Side-chain substitutions in an antibody against a bacterial deaminase-reductase domain

How does an antibody cover a patch of aromatic and aliphatic side chains while also satisfying the acidic and polar groups around it? That is the problem posed by our target, a bacterial bifunctional deaminase-reductase C-terminal domain-containing protein. Every structure and outcome here is computed, with no affinity measurement behind it.

The target sequence: MQISAFIATSLDGFIARPDQSIDWLENATSDATEDYGYEAFVKDISSVVMGRKTFQRILTFPQWPFQHQRVIVLSQTMKAVPPSLKDSVQLFDGTPGQLVEILGAEGDTHVYVDGSRAIQSFIDENLLTDITLTTLPILIGDGVSLFGHLDRDVPLKHVSTKAFQNGFVQSHYLFSNCRL

The starting antibody Fv: VH: EVQLVESGGGLVQPGGSLRLSCAASGFLFRSFAMNWVRQAPGKGLEWVGEILSKANDGTTHYAESVKGRFTISRDDSKNSLYLQMNSLKTEDTAVYYCARLHFNPFPNGIPAGVDAPWGQGTTVTVSS VL: DIVMTQTPLSLSVTPGQPASISCKSSQSLGEDGYIIVVNWVLQKPGQSPQRLIYENSKRDSGVPDRFSGSGSGTDFTLKISRVEAEDVGVYYCMQSRGKTTFGQGTKLEIK

Predicted complex (target, then binder):
């Protein structure tokens, strides 16, 4: 089972401002001429795992973006999902390790982990297999760190890097210590 | 350099049919939901309907005033949006706009397309 | 469907004076910390509509900072701190939490 992250940061490692705004990212992608490989990445995804804040952001989209994937929201505080999404969205209050065992037993082959807190929790348990990271040519100085605090060094193996005309740099890394 | 250009408007009798087209350029058309919005003479804006991206199965939604009579379709290979209007009524007389109203087509990680371009409109007149 | 109700439907403003347009939704649009999908659109005379404000309070590129949006729940407001001659037109609020709907429009004229 492959468990992947696909996410963008500022050059100084933030996914959002302290207030959760992503105006710097929206401005840099406003021309809408490139998807940075996102469609190709999600086409083989069977399940999407995210935190509460990420789920709440996606609920504001005019269209639900995960028509062909099951969505699992990691939360110990949420009580229910919107009724229109009840058949496609599940709440889960256990650990990443417990979730991975369940998804594996159900035959999931490729899982997408989204949002900094969910990504960090999977890294902490050595459950993230790889990350595709798009770095924007901007420093924002403060914000929500993608990786946060780590108690140890986490070694990565570089796979590939692609530079785009707008100065975005996308790199793919494997997690060397992934227990999967 | 984003452009939306509507065409196919004209005069038609009640009960008739008309097909509008919208040619898109300057953005990744296949990734976006597209909308039709109309404006009757001297009136405000009225949403007509939408068609989602192929990644969202190309699902369509319609305003109740046009449901069952109008059909939205898209051809991503031609970057084109269509509105088939059947059983036209005098109250369908309006300028019809194609628009990308509000959308981030990619969930968290790489948002794209916060701009909301509108076309210049094409006029449909339904009159005896 | 969510109904958007604008007030006033018409404004006549002396240049340099402020203006305020209210929009009420029939259902709450921004409870529980969700991002509010309320947009403000301007249609200048003889032109296509153009968006000014998205997600309640974010200005589109090129929109002057004298325009500001605010609100929560069912009550939303567009403010113009100092009206200029180029601001003439019809202003619409709109939402896309459900099927897209527009307010009736507010016509802004210069005195």
């Amino acid at each position: 089972m492959q468990i992947s992250a696909f996410i963008a940061t500022s050059l100084d490692g933030f996914i959002a401002r302290p207030d959760q705004s992503i105006d710097w990212l929206e401005n840099a992608t406003s021309d809408a001429t490139e998807d940075y490989g996102y469609e190709a990445f999600v086409k083989d995804i069977s399940s999407v795992v995210m935190g509460r804040k990420t789920f709440q952001r996606i609920l504001t989209f005019p269209q639900w973006p995960f028509q062909h994937q099951r969505v699992i929201v990691l939360s110990q505080t949420m009580k229910a999902v919107p009724p229109s999404l009840k058949d496609s969205v599940q709440l889960f209050d256990g650990t990443p390790g417990q979730l991975v065992e369940i998804l594996g037993a159900e035959g999931d082959t490729h899982v997408y982990v989204d949002g900094s807190r969910a990504i960090q929790s999977f890294i902490d348990e050595n459950l993230l297999t790889d990350i595709t990271l798009t770095t924007l040519p901007i420093l924002i100085g403060d914000g929500v760190s993608l990786f946060g605090h780590l108690d140890r060094d986490v070694p990565l193996k570089h796979v590939s890097t692609k530079a785009f005309q707008n100065g975005f740099v996308q790199s793919h890394y494997l997690f060397s210590n992934c227990r999967l | 350099e984003v452009q939306l250009v509507e065409s196919g408007g004209g005069l038609v009798q009640p009960g008739g049919s008309l097909r509008l087209s919208c040619a898109a350029s300057g953005f990744l058309f296949r990734s976006f939901a597209m909308n039709w919005v109309r404006q009757a003479p001297g009136k405000g804006l009225e949403w007509v309907g939408e068609i989602l991206s192929k990644a969202n199965d190309g699902t369509t939604h319609y305003a109740e005033s046009v449901k069952g009579r109008f059909t939205i379709s898209r051809d991503d290979s031609k970057n084109s949006l269509y509105l088939q209007m059947n059983s036209l009524k005098t109250e369908d007389t309006a300028v019809y706009y194609c628009a990308r109203l509000h959308f981030n087509p990619f969930p968290n990680g790489i948002p794209a397309g916060v701009d909301a371009p509108w076309g210049q409109g094409t006029t449909v007149t339904v009159s005896s | 469907d969510i109904v958007m109700t604008q007030t006033p439907l018409s404004l006549s403003v002396t240049p340099g004076q402020p203006a305020s347009i209210s929009c009420k939704s029939s259902q709450s649009l921004g409870e529980d910390g969700y991002i509010i999908v309320v947009n403000w659109v301007l249609q200048k005379p003889g032109q296509s509509p153009q968006r000014l404000i998205y997600e309640n309070s974010k200005r589109d590129s090129g929109v002057p900072d004298r325009f500001s949006g605010s609100g929560s729940g069912t009550d939303f407001t567009l403010k113009i701190s100092r009206v200029e001659a180029e601001d003439v037109g019809v202003y619409y609020c709109m939402q896309s939490r459900g099927k897209t709907t527009f307010g009736q429009g507010t016509k802004l004229e210069i005195k």

Numbering is sequential along each chain, and residues marked heavy or light belong to the antibody. At the start, heavy CDR-H3 lies against target Tyr38, Ile58, Phe61, Pro65 and Phe66. CDR-H1 follows target Ala32 to Asp35, CDR-H2 meets target Gln63, Gln67 and His68, and the light chain sits near target Thr60. Each step modifies the best design so far, which we call the parent sequence, and is compared with it.

1. We begin with heavy F106G+A112P in CDR-H3. Heavy Phe106 rests against target Asp35 and Tyr38, while heavy Ala112 grazes target Thr29 and Ala32. We examine binding, and the predicted result is a large loss. No reliable complex emerges. Removing a ring and changing backbone flexibility could both unsettle the loop, and we cannot separate the effects.

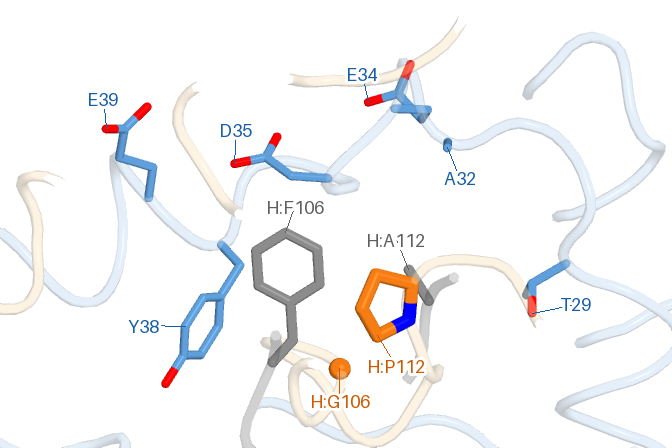
Heavy F106G+A112P near target Ala32, Asp35 and Tyr38, with old side chains gray, new ones orange and target residues blue. Dashes in these pictures mark polar contacts in a single prediction; the text counts only contacts that most of the models share.

2. Next is heavy P107I+N108K. Heavy Pro107 nestles among target Tyr38, Ile58, Phe61, Pro65 and Phe66, and heavy Asn108 brushes target Phe6, Tyr112 and Asp114. If we engineer this pair in, the target is expected to find a far looser partner. The pose is uncertain, but losing proline's constraint or putting a charge near aromatic rings might be responsible.

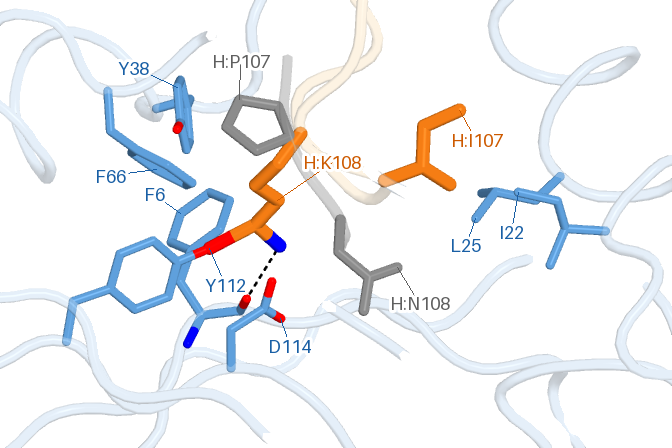
Heavy P107I+N108K with target Phe6, Tyr38, Phe66, Tyr112 and Asp114.

3. Light I35Y+V37K changes two CDR-L1 residues that both lean on target Thr60. When introduced, the pair impairs predicted binding. The antibody cannot be placed with confidence, so we can only suspect that the larger side chains fit poorly there.

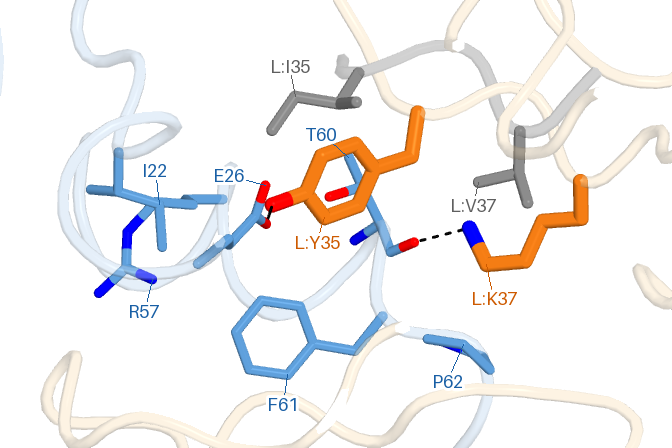
Light I35Y+V37K with target Arg57, Thr60 and Phe61.

4. Heavy A33K replaces a CDR-H1 alanine that only just reaches target Gln63. The sequence containing it is predicted to bind far more loosely. We have no dependable pose to inspect, but the position may have strict size requirements despite its marginal contact.

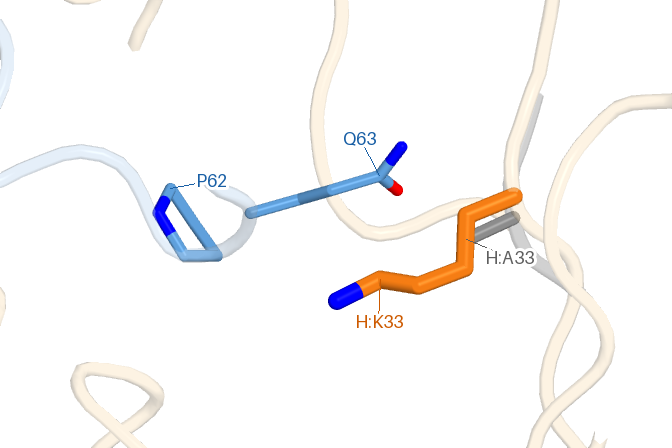
Heavy A33K beside target Pro62 and Gln63.

5. Now take heavy A55L+N56L in CDR-H2. Heavy Ala55 skims target His68, and heavy Asn56 lies against target Gln67. All told, this variant is predicted to bind more strongly, and it becomes the parent sequence. Heavy Leu55 reaches target Tyr38 and Val42, while heavy Leu56 covers target Gln63, Pro65 and Gln67. Light Lys58 also ceases to sit near the similarly charged target Arg57. Burying more nonpolar surface probably helps, though neither leucine is tested alone.

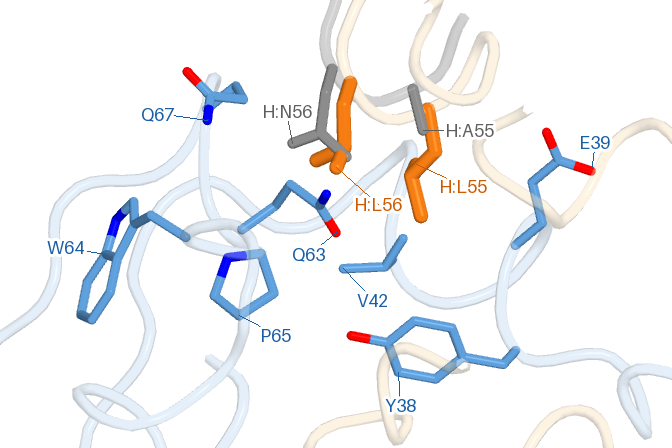
Heavy A55L+N56L with target Tyr38, Val42, Gln63, Pro65 and Gln67.

6. This step combines heavy F106G + light R97Y. Heavy Phe106 contacts target Asp35 and Tyr38, and light Arg97, in CDR-L3, grazes target Leu59 and Pro62. Here the computed result is a loss of binding relative to the parent sequence. The glycine holds no lasting contact, and the tyrosine merely brushes target Thr60. The missing phenyl ring is a plausible cause, although two things change at once.

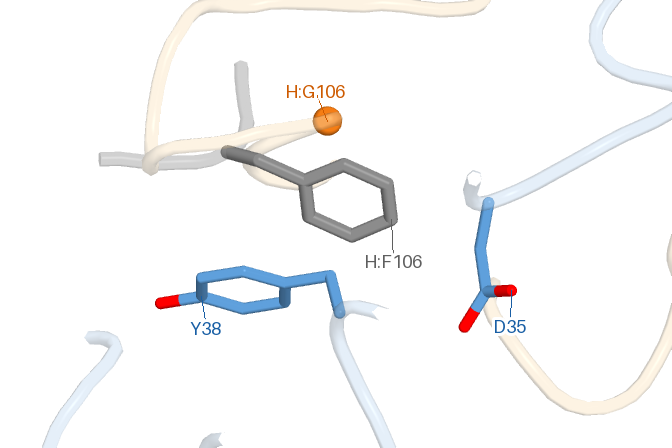
Heavy F106G beside target Asp35 and Tyr38.

7. Consider heavy L28G+N108L. Heavy Leu28 makes a backbone hydrogen bond with target Ala32 and lies along Thr33, Glu34 and Asp35. Heavy Asn108 now rests on target Phe6 and Tyr38. With these substitutions, the target is predicted to find a much looser partner. No trustworthy pose results. Glycine may slacken CDR-H1, or leucine may suit the asparagine's surroundings poorly.

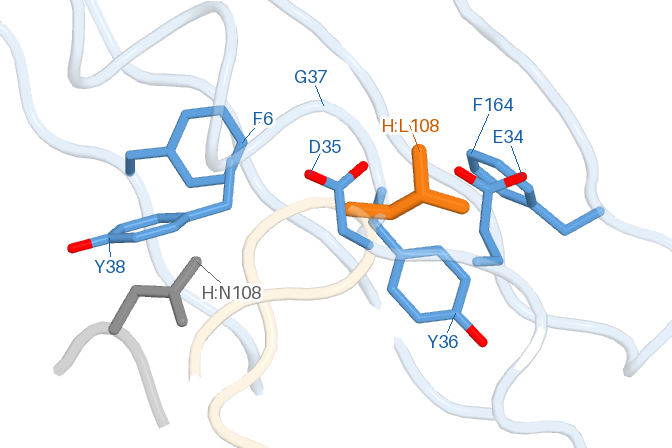
Heavy N108L, with the variant laid onto the earlier design's pose, near target Phe6, Tyr36 and Tyr38.

8. Heavy P107L changes only the proline, which in this parent sequence contacts target Tyr38, Pro65 and Phe66. Introducing it impairs modelled binding. The leucine keeps just a glancing contact with target Tyr38. Elsewhere, light Ile35 gains target Arg57 and heavy Phe32 loses target Ala32. Since leucine is also hydrophobic, we infer that proline's shape or rigidity matters.

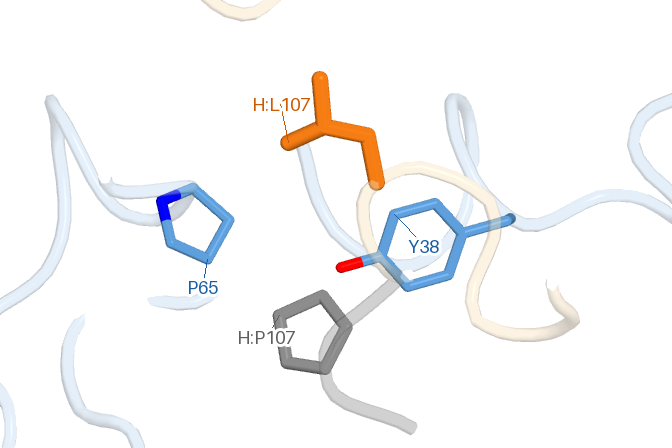
Heavy P107L, with the old binder laid onto the new pose, beside target Tyr38 and Pro65.

9. In heavy L28H+N104E, we replace the leucine running along target Ala32 to Asp35 and a CDR-H3 asparagine that skims target Pro62. This sequence is predicted to bind more loosely. Histidine preserves the leucine's contacts, including the backbone hydrogen bond, while glutamate finds no stable partner. Heavy Phe27 and Phe32 leave target Ala32, and heavy Asp115 meets target Ser30. The rearranged CDR-H1 or the added charge could account for the loss.

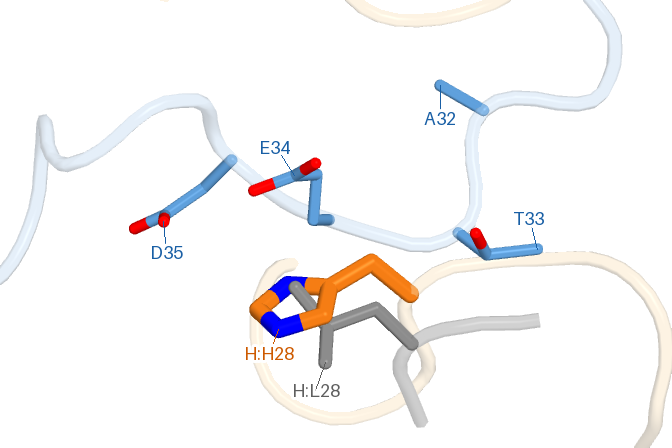
Heavy L28H along target Ala32, Thr33, Glu34 and Asp35.

10. We turn to heavy G26R + light Y34F. Heavy Gly26, in CDR-H1, grazes target Thr33, and light Tyr34, in CDR-L1, sits against target Gln56 and Thr60. All told, the variant is expected to bind more strongly, and both substitutions carry forward. The new arginine only brushes target Asp31 and Thr33, whereas light Phe34 settles on target Leu59 and Leu85. Light Arg97 gains a hydrogen bond to the target Phe61 backbone, and heavy Phe32 loses target Ala32. A ring without a hydroxyl may suit those leucines, but the credit belongs to the pair.

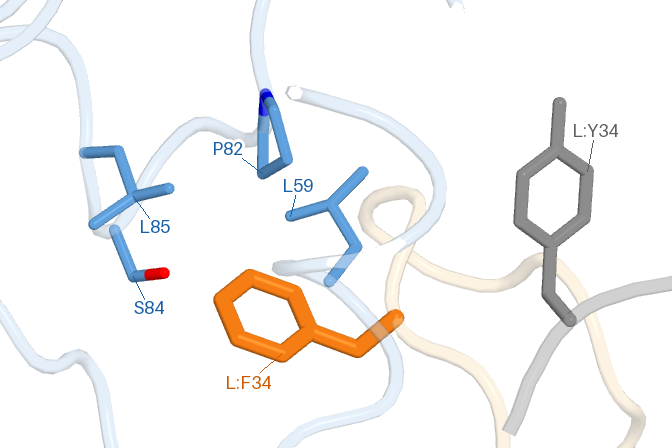
Light Y34F, with the old binder laid onto the new pose, near target Leu59 and Leu85.

11. Heavy F103G removes a CDR-H3 ring that by now makes only faint contact with target Glu26 and Pro62. When we examine binding, the prediction is a gain, and this becomes the parent sequence. Glycine has no persistent target contact, so contacts do not explain the result. Perhaps the loop settles more easily without a bulky, underused side chain.

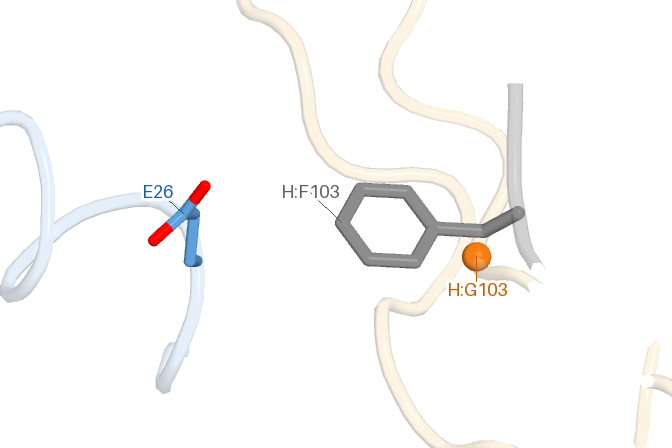
Heavy F103G near target Glu26.

12. Now comes heavy F106Y + light Y54D. Heavy Phe106 lies on target Asp35 and Tyr38, and light Tyr54, in the framework, hydrogen-bonds to target Glu26. If both are engineered in, the target is expected to find an essentially unchanged partner, so the parent sequence stays. Heavy Tyr106 contacts target Tyr38, Ile58, Phe61, Pro65, Phe66 and Tyr112 and hydrogen-bonds to Asp114. However, light Asp54 holds no contact, and heavy Pro107 loses target Pro65, Phe66 and a hydrogen bond to Arg57. Gains and losses may cancel.

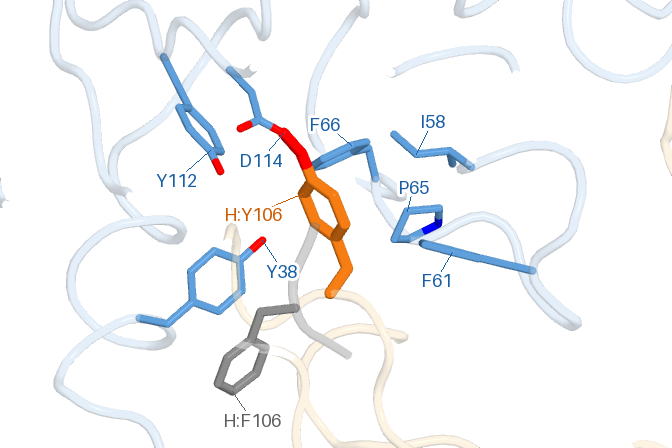
Heavy F106Y among target Tyr38, Phe61, Phe66, Tyr112 and Asp114.

13. Take heavy E50L + light R97W. Heavy Glu50, in CDR-H2, skims target Gln63, while light Arg97 rests on target Thr60 and hydrogen-bonds to the backbone there and at Phe61. Together these substitutions severely impair predicted binding. The pose moves, with leucine still skimming target Gln63 and tryptophan only grazing target Phe61, Pro62 and Ser84. Heavy Pro105 loses target Phe61, and heavy Phe106 loses target Asp35. Either replacement might disturb how the loops sit together.

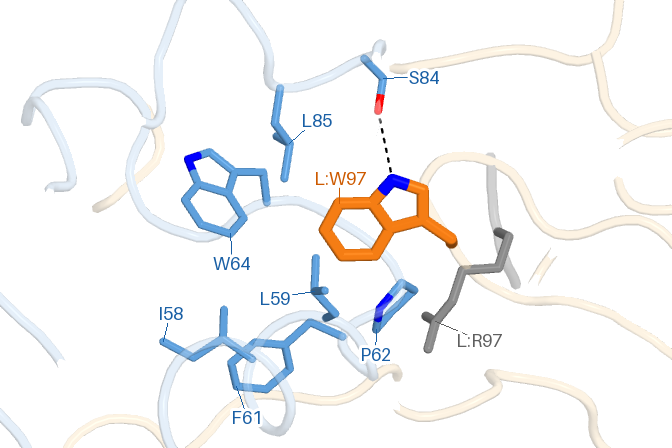
Light R97W near target Phe61, Pro62, Trp64 and Ser84.

14. Heavy A33G removes a methyl group that has no regular target contact in this parent sequence. The sequence containing it is computed to bind far more loosely. Glycine makes no steady contact either, yet the antibody shifts, and heavy Phe106 trades target Asp35 and Tyr38 for Ala8, Leu25 and Tyr36. Since lysine also fares badly here, alanine may be the size needed to support the antibody's own loops.

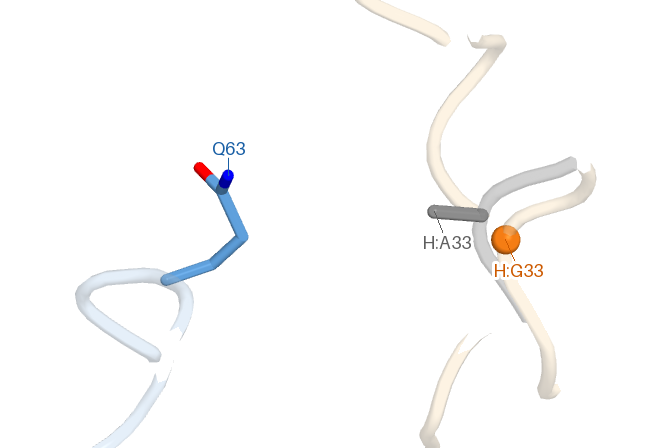
Heavy A33G near target Gln63.

15. Heavy L55V+D57P returns us to CDR-H2, where the leucine touches target Val42 and the aspartate hydrogen-bonds to target His68. Overall, this variant is predicted to bind much more weakly. Valine merely brushes target Gln67 and His68, and proline grazes His68 without the hydrogen bond. Farther away, heavy Leu28 loses target Glu34 and heavy Asn108 loses target Phe6. Shorter reach, a missing polar partner and a constrained backbone could all contribute.

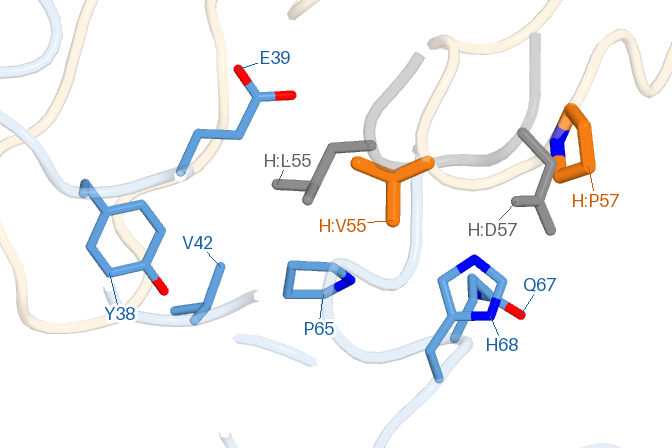
Heavy L55V+D57P with target Val42, Gln67 and His68.

16. Light R97Y, now alone, replaces the arginine bonded to the backbone of target Thr60 and Phe61. The predicted result for binding is approximate parity, and we keep the parent sequence. Tyrosine only skims target Ser84, but heavy Glu50 gains a hydrogen bond to target Gln63, and light Ile35 gains a backbone one with target Leu59. These may compensate. The result also points toward heavy F106G as the liability in step 6, although the parent sequence differs.

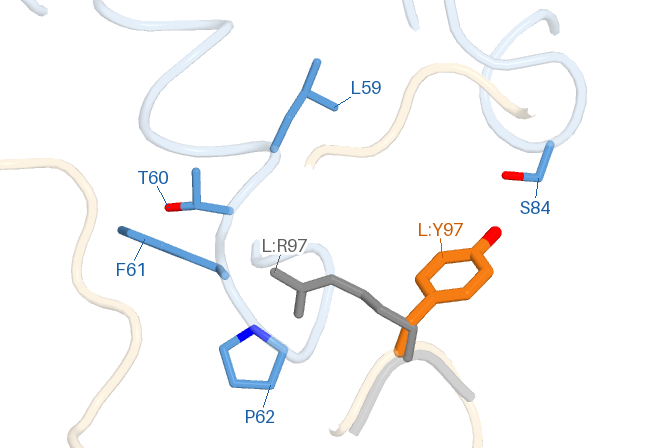
Light R97Y with target Leu59, Thr60, Phe61 and Ser84.

17. Light K58N replaces a CDR-L2 lysine that now forms a salt bridge with target Glu26. If we make this substitution, the target is predicted to find a looser partner. Asparagine holds no lasting contact, heavy Pro107 loses its hydrogen bond to target Arg57, and heavy Asn108 leaves target Phe6 and Tyr38. The charge pair probably helps to steady the wider interface.

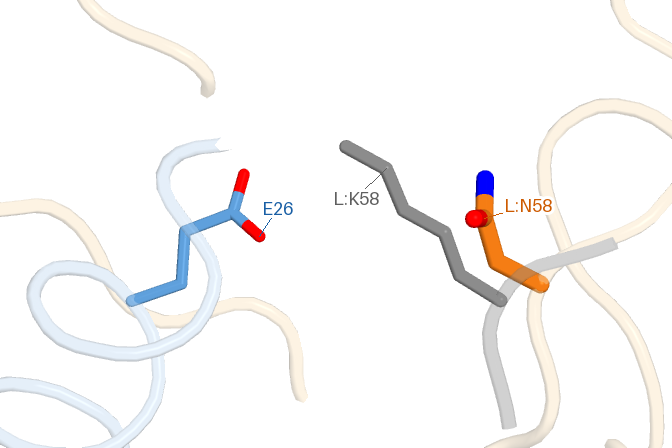
Light K58N beside target Glu26.

The best design overall comes from step 11. It carries heavy G26R+A55L+N56L+F103G and light Y34F, and its predicted binding is far better than that of the start.

Its sequence: VH: EVQLVESGGGLVQPGGSLRLSCAASRFLFRSFAMNWVRQAPGKGLEWVGEILSKLLDGTTHYAESVKGRFTISRDDSKNSLYLQMNSLKTEDTAVYYCARLHGNPFPNGIPAGVDAPWGQGTTVTVSS VL: DIVMTQTPLSLSVTPGQPASISCKSSQSLGEDGFIIVVNWVLQKPGQSPQRLIYENSKRDSGVPDRFSGSGSGTDFTLKISRVEAEDVGVYYCMQSRGKTTFGQGTKLEIK

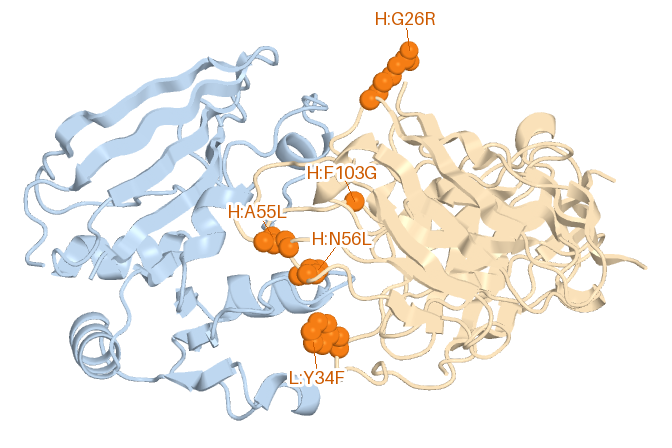
The whole final complex, with the target pale blue, the binder pale orange and side chains that differ from the start as orange spheres.

So what does this target want? At the center, the predictions favor a CDR-H3 shaped to the hydrophobic patch around target Tyr38, Phe61 and Phe66, with proline at heavy 107 and an aromatic ring at heavy 106. Heavy Asn108 adds a hydrogen bond to the target Phe6 backbone, though its contribution is never isolated. Away from direct contact, they favor alanine at heavy 33 and glycine over phenylalanine at heavy 103.

Around that center, paired substitutions support leucines at heavy 55 and 56, facing target Val42 and Pro65, and phenylalanine at light 34, facing target Leu59, Trp64 and Leu85. The favored design also keeps heavy Leu28 along the target's acidic loop, heavy Asp57 at target His68, and a positive charge at light 58 for target Glu26. Light 97 accepts arginine or tyrosine.

The predictions argue against stripping the ring from heavy 106, exchanging heavy Pro107 for a branched side chain, neutralizing light Lys58, or resizing heavy Ala33, however little of the target it appears to touch.